Client: The target is galectin-1-like isoform X3 from Acipenser ruthenus: MLLLWYERRCINKYLEIQNGISEDIHHRFCIDLGKDSNELALHFNPRFHDDAAGTVIVCNSKRGGCWGSEQRDHNFPFEKGATIKLTVKVLGDCFEIELPNEHIVAFPNHLSLDKITYIRVKGDLKVTSFKFE

The starting minibinder is: MSRIEIEETKDGIVLRIIEEDDILDIALDPEGEVMLDFVPDETGEAYLLTIRHNGRVVAVVRVSASILE

Predicted starting complex, target first:
């Protein structure tokens, strides 16, 4: 009997978002996935103007209203005024965020949250497509 | 298959809730903060889905728990 996960792609949930980024975006946008505003398994936060790094993607988690340790990724394929597609794969023990240039940001599920019941998209952008399956 | 989508239509942007063959469209302003919050009901078989735009509730919809499975 072949193992069912032999295909290597066990995806528990799949989030796909298309956004129009404003030409006037000054700072940042975020996608939050979690249980509520105090319990975020993923805070995905591209920053156009980070005080330390300029452009950077910041990922974090939030537990009990308290931020965890930041993960920073300097592969920043976002441009002001562009329409972009982001794909977030919820894999149980981690998240994989596929960027528009096909680079993948991986972030551990530090909260070990088994179900996403809270989704937030914020920033100077227009959501033009969203799928959560 | 149960799912939630945002789609651009001829009349604007809608948040579409699809459960089996039932479709519910909710008009949505695409600019600003969009938030979805699922709170289980007392039965455990459904969620109350609250949809907020810029902090204001724009809809509360009862959806089958299967939408998150």
């Amino acid at each position: 009997m072949l193992l069912l996960w032999y295909e290597r792609r066990c995806i528990n949930k799949y989030l796909e978002i298309q956004n129009g980024i404003s030409e006037d975006i000054h700072h940042r946008f975020c996608i939050d996935l979690g249980k509520d505003s105090n319990e975020l398994a993923l805070h995905f936060n591209p920053r156009f103007h980070d005080d330390a790094a300029g452009t950077v993607i910041v990922c974090n988690s939030k537990r009990g209203g308290c931020w965890g340790s930041e993960q920073r990724d300097h592969n920043f394929p976002f441009e002001k005024g562009a329409t972009i597609k982001l794909t977030v794969k919820v894999l149980g023990d981690c998240f994989e965020i596929e960027l528009p240039n096909e680079h993948i940001v991986a972030f551990p599920n530090h909260l070990s949250l088994d179900k996403i019941t809270y989704i937030r998209v914020k920033g100077d952008l227009k959501v033009t497509s969203f799928k959560f399956e | 298959m149960s799912r939630i989508e945002i789609e651009e239509t001829k009349d604007g942007i809608v948040l579409r809730i699809i459960e089996e063959d039932d479709i519910l469209d909710i008009a949505l302003d695409p600019e600003g903060e969009v938030m979805l919050d699922f709170v289980p009901d007392e039965t455990g078989e459904a969620y109350l889905l609250t949809i907020r735009h810029n902090g204001r509730v724009v809809a509360v919809v009862r959806v089958s728990a299967s939408i998150l499975e």

Consultant: Every structure and every effect on binding here is a computed prediction, not a measurement.

Client: In the first round, how would you describe the impact of the binder swaps Ile13Leu+Glu33Ala+Tyr47Leu?

Consultant: Strongly negative, the prediction says. In the starting binder, Glu33 forms a salt bridge with target Arg120 and lies against target Lys122, Tyr47 hydrogen-bonds to target Lys115, and Ile13 grazes target Val127 and Thr128. The variant cannot be placed reliably on the target. Removing the polar side chains may be responsible, but no single swap can be blamed. The start remains the incumbent.

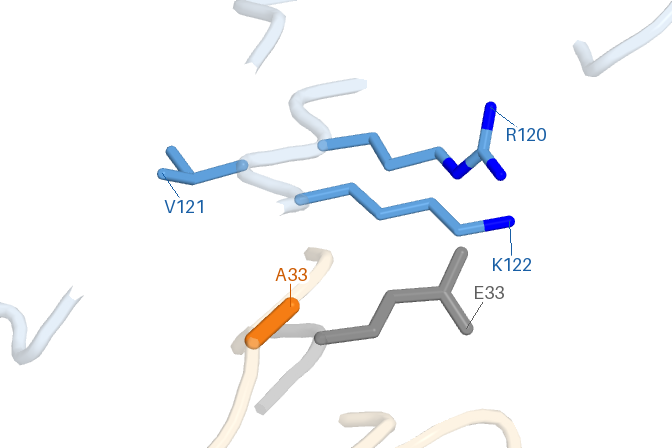
Glu33Ala laid onto the earlier pose, with the old side chain gray, the new one orange, and target Arg120, Val121 and Lys122 blue. Throughout, dashed lines are the polar contacts of just the one model drawn; only those that persist from model to model count as bonds in the text.

Client: How does Met35Glu stack up against the incumbent?

Consultant: Far ahead on predicted binding. Binder Met35, on the fourth strand, rests against target Tyr118 and Arg120. Glutamate keeps that packing and adds a hydrogen bond to the tyrosine. That bond, and a negative charge beside the arginine, probably explain the gain. The swap is carried forward.

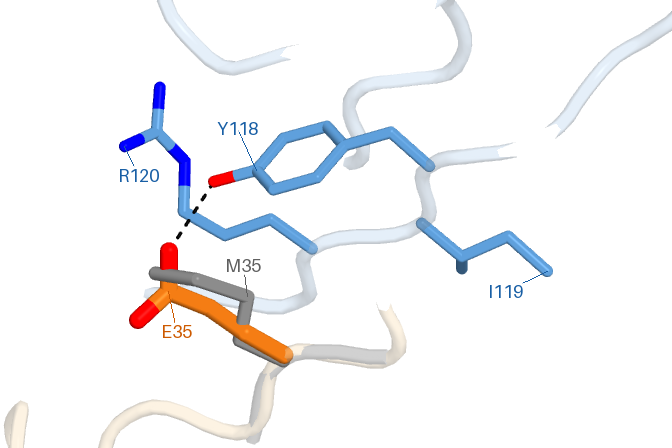
Met35Glu with target Tyr118, Ile119 and Arg120.

Client: Is Glu33Ile enhancing, neutral or detrimental for affinity?

Consultant: Detrimental, by a large predicted margin. Isoleucine in this binder loop still touches target Arg120 and Lys122, but cannot form the salt bridge to the arginine. Binder Pro30 also loses its backbone hydrogen bond to target Val127. This basic patch seems to want an opposite charge as well as contact, so Glu33 stays.

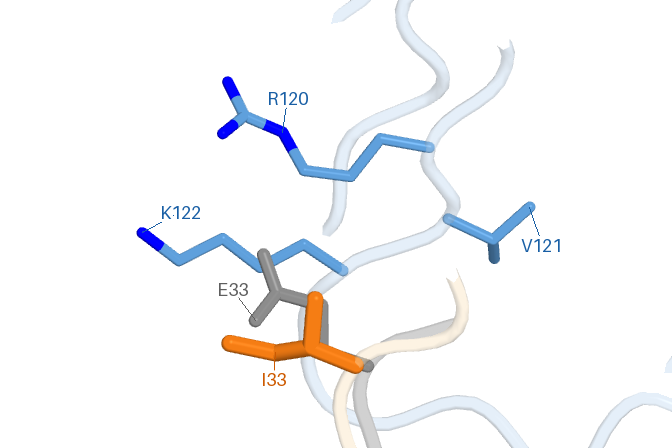
Glu33Ile with target Arg120, Val121 and Lys122.

Client: How would you categorise Leu36Ile?

Consultant: Affinity-reducing, as modelled. Binder Leu36, on the fourth strand, nestles against target Ile119 and Phe130. Isoleucine keeps the backbone hydrogen bond to target Ile119 and the phenylalanine contact, but loses the packing against Ile119. Branching closer to the backbone apparently fits less well, and leucine is retained.

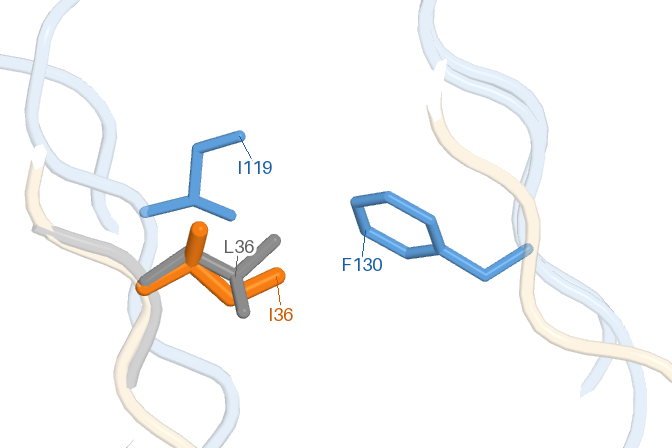
Leu36Ile with target Ile119 and Phe130.

Client: Does Glu31Arg enhance binding?

Consultant: No, predicted binding is about the same. Either side chain in this binder loop leans on target Lys126, and binder Pro30 gains packing against target Val127. Reversing the charge beside a lysine might seem costly, but charge appears to matter little here. The incumbent stands.

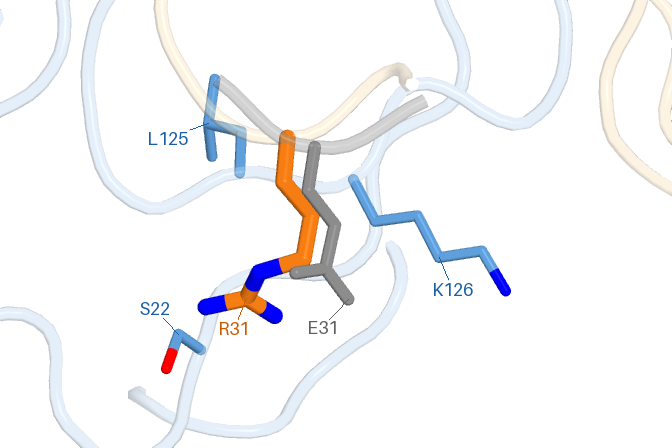
Glu31Arg with target Ser22, Leu125 and Lys126.

Client: What do you predict for complex formation with Ile4Tyr?

Consultant: It is predicted to be strongly disfavoured. Binder Ile4, on the first strand, pairs with target Phe132 through backbone hydrogen bonding. With tyrosine, no dependable binding arrangement emerges. The larger ring may not fit beside the paired strands, though that is only an inference. Isoleucine stays.

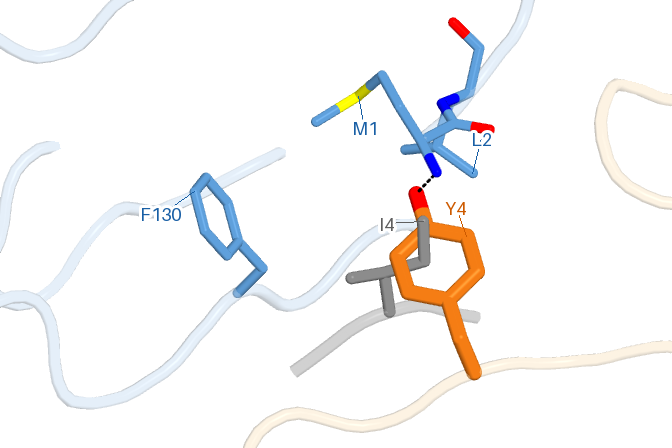
Ile4Tyr with target Met1, Leu2 and Phe130.

Client: What is the impact of Asp37Leu on binding?

Consultant: Positive, going by the prediction. Binder Asp37, on the fourth strand, contacts target Tyr118, while leucine reaches both that ring and target Asp36. It plausibly offers the ring more nonpolar surface and removes a negative charge near an acidic residue. Elsewhere, binder Glu8 gains a salt bridge to target Lys126 and a backbone hydrogen bond to target Thr128, while binder Pro30 loses its packing with that lysine and its backbone bond to target Val127. This becomes the incumbent.

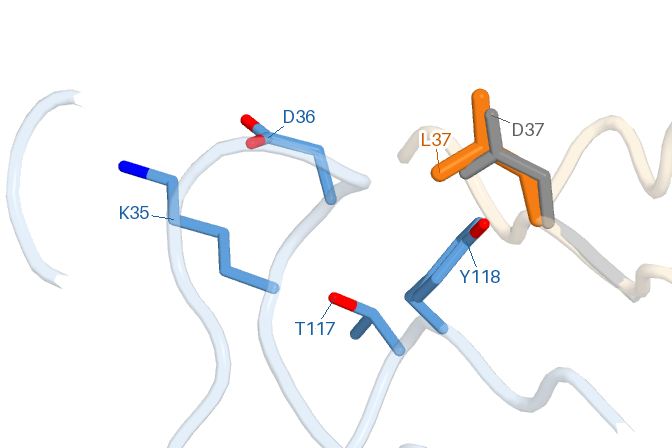
Asp37Leu with target Lys35, Asp36, Thr117 and Tyr118.

Client: How does Ala27Pro compare with that incumbent?

Consultant: Roughly level in predicted binding. Neither residue, on the binder's third strand, makes lasting contact with the target. Binder Pro30 recovers its contacts with target Lys126 and Val127, while binder Glu8 loses its salt bridge, so the shifts may cancel. The swap is not adopted in this round.

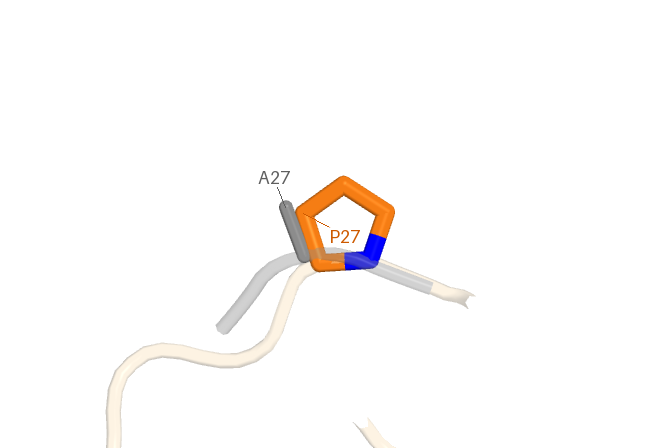
Ala27Pro, with no target residue near enough to draw.

Client: How would you classify Ile51Val?

Consultant: Neutral for computed affinity. Trimming a carbon from this side chain on the binder's fifth strand presumably matters little because neither version engages the target steadily. The incumbent is unchanged.

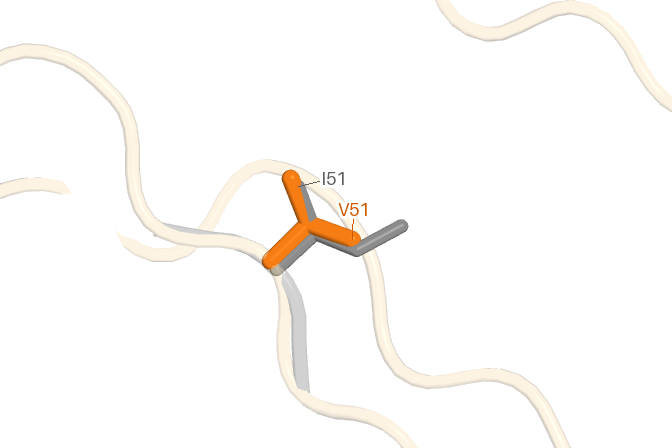
Ile51Val, with no target residue close enough to show.

Client: Is Leu68Glu affinity-enhancing, affinity-reducing or affinity-neutral?

Consultant: Sharply affinity-reducing, in the prediction. Leu68, in the binder's tail, sits against target Lys115 and Phe132, and the glutamate variant finds no trustworthy placement. The aromatic ring and the lysine's hydrocarbon stem probably call for a nonpolar partner, despite the nearby positive charge. Leucine is kept.

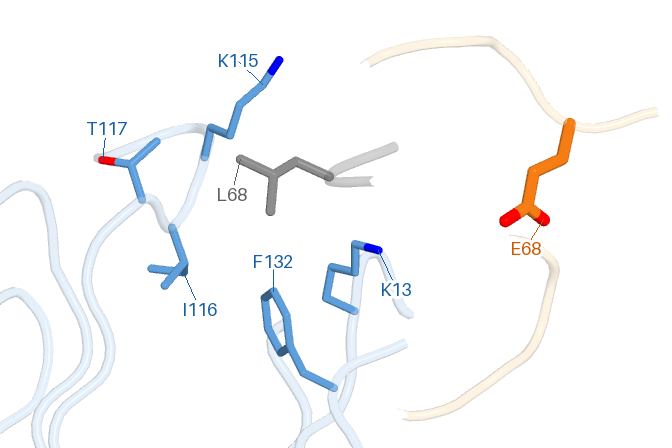
Leu68Glu laid onto the earlier pose, with target Lys13, Lys115, Ile116, Thr117 and Phe132.

Client: Does Ile4Val enhance binding?

Consultant: No, it is expected to reduce binding. Binder Ile4's backbone hydrogen bond to target Phe132 gives way to glancing contacts with target Phe130, Lys131 and Phe132, although binder Pro30 gains contact with target Lys126. With both smaller valine and larger tyrosine behind, isoleucine's size and shape seem to help seat the strand. It stays.

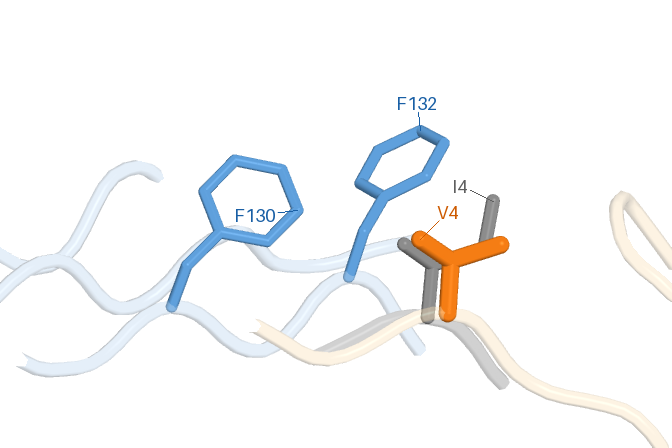
Ile4Val with target Phe130 and Phe132.

Client: What is the outlook for complex formation with Pro30Phe?

Consultant: It is predicted to be heavily disfavoured. In the incumbent, binder Pro30 only brushes target Lys126 and Val127. Phenylalanine brushes those and target Leu125, and binder Ile4 gains packing against target Phe130. These contacts do not explain the drop; perhaps proline's rigidity shapes the loop. Proline remains.

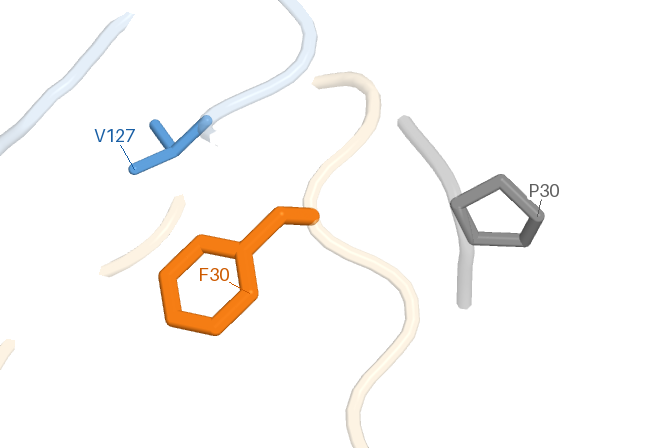
Pro30Phe with target Val127, the old binder laid onto the new pose.

Client: How would you describe the impact of Glu7Asn?

Consultant: Negative for predicted binding. Binder Glu7, on the first strand, skims target Thr128, and asparagine skims both it and target Ser129. A close approach of like charges, binder Glu5 and target Glu133, also disappears, which ought to help. The contacts leave the loss unexplained, and the swap is dropped.

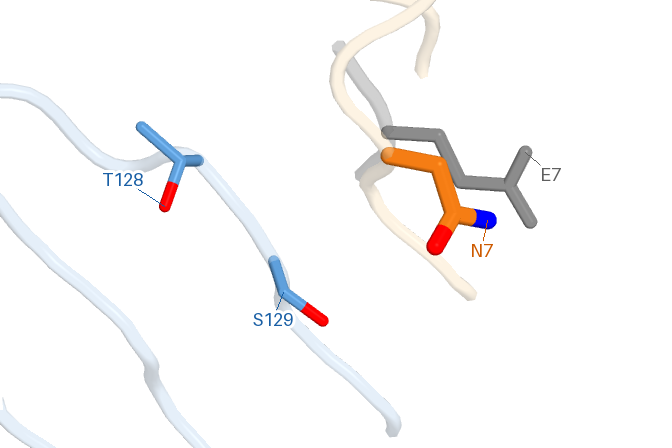
Glu7Asn with target Thr128 and Ser129.

Client: How does Ile13Ser+Ala27Pro+Ile51Val stack up?

Consultant: Ahead of the incumbent on modelled binding. Binder Ile13, on the second strand, lightly touches target Lys126 and Val127; serine has no steady target contact, nor do binder positions 27 and 51 before or after. Binder Pro30 regains its packing with target Lys126 and its backbone bond to target Val127. Binder Glu8 trades its backbone bond to target Thr128 for packing, and binder Glu5 is no longer close in charge contact with target Glu133.

Ala27Pro and Ile51Val are each neutral alone, which points to Ile13Ser or the combination, but serine is not tested by itself. All three are carried forward.

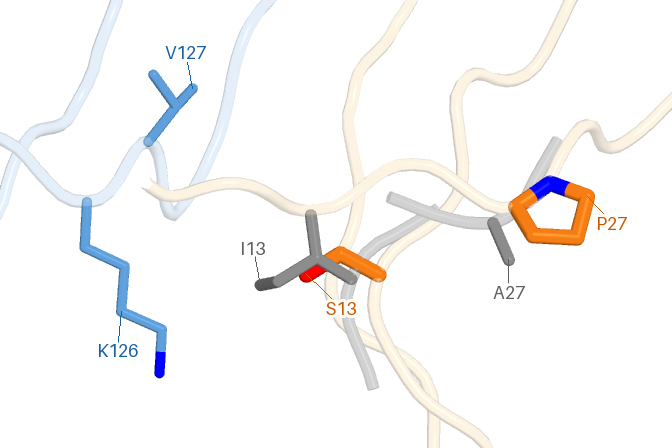
Ile13Ser and Ala27Pro with target Lys126 and Val127.

Client: Would you class Glu31Arg+His53Asn+Glu69Asp as enhancing, neutral or detrimental?

Consultant: Neutral, as predicted affinity goes. Binder Arg31 keeps the contact with target Lys126 but brings like charges together. At the binder's tip, Asp69 keeps the backbone hydrogen bond to target Lys13 and adds a salt bridge to target Lys115. Binder position 53, on the fifth strand, has no stable target contact either way. Attraction and repulsion may offset each other, and the incumbent holds.

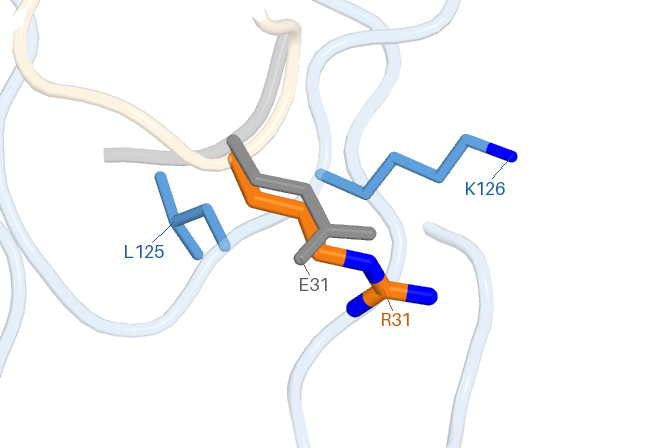
Glu31Arg with target Leu125 and Lys126.

Client: Which category does Val57Glu fall into?

Consultant: Affinity-neutral, by prediction. Neither valine nor glutamate, on the binder's sixth strand, holds a contact with the target. Binder Glu8 loses its packing against target Thr128 at no evident cost. The swap is not kept.

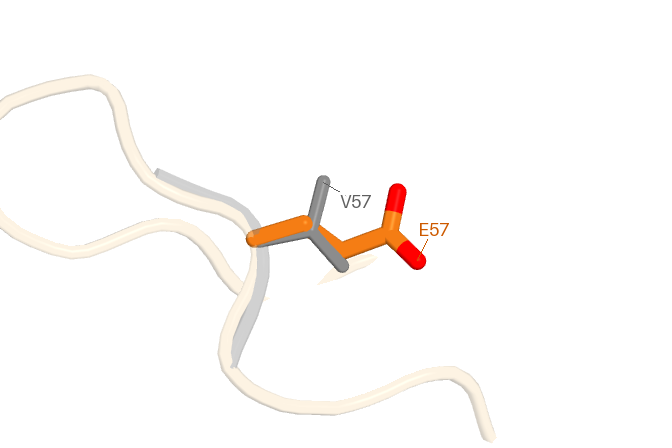
Val57Glu, with no target residue within drawing range.

Client: Does Asp22Thr enhance binding?

Consultant: No, computed binding is essentially unaltered. This removes a charge from the binder's third strand, where neither residue consistently meets the target. The incumbent stays.

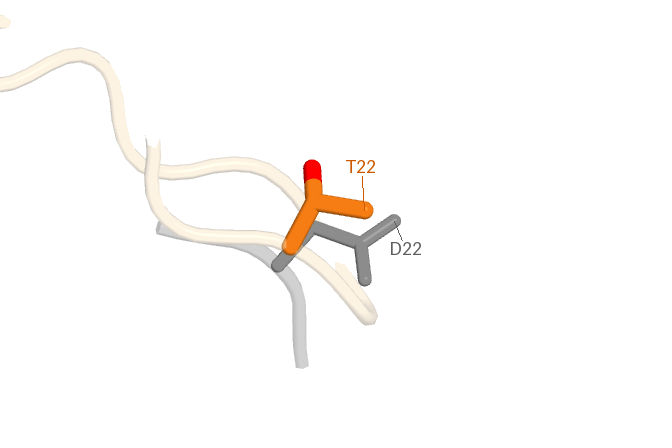
Asp22Thr, with no target residue near enough to appear.

Client: Which design is best overall?

Consultant: The one carrying Ile13Ser+Ala27Pro+Met35Glu+Asp37Leu+Ile51Val, with a confidently modelled interface and predicted binding far better than the start: MSRIEIEETKDGSVLRIIEEDDILDIPLDPEGEVELLFVPDETGEAYLLTVRHNGRVVAVVRVSASILE

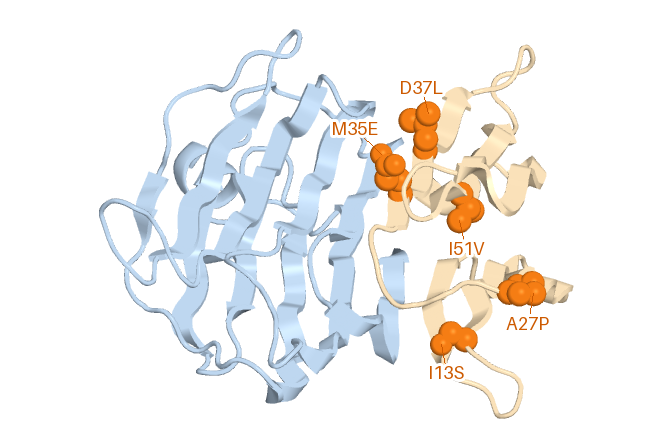
The whole final complex, target pale blue and binder pale orange, with side chains that differ from the start as orange spheres.

Client: What does this target want from a binder?

Consultant: The predictions favour backbone pairing along two target strands. Binder Ile4 and Ile6 pair with target Phe132 and Phe130, while binder Val34, Leu36 and Phe38 pair with target Val121, Ile119 and Thr117.

On that frame, they favour glutamate at binder positions 33 and 35, for a salt bridge to target Arg120 and a hydrogen bond to target Tyr118. They also favour well-fitted nonpolar binder residues: isoleucine at 4, leucine at 36 against target Ile119 and Phe130, leucine at 37 beside target Tyr118, and leucine at 68 against target Phe132. Binder Pro30 and Glu7 are worth keeping for less clear reasons, as is Ser13 together with Pro27 and Val51.

The predictions argue against a hydrophobic replacement at binder position 33, an acid at 68, an aromatic ring at 4 or 30, and even the conservative Ile4Val and Leu36Ile. Reversing the charge at binder position 31, or altering it away from the interface at 22 or 57, is expected to gain little.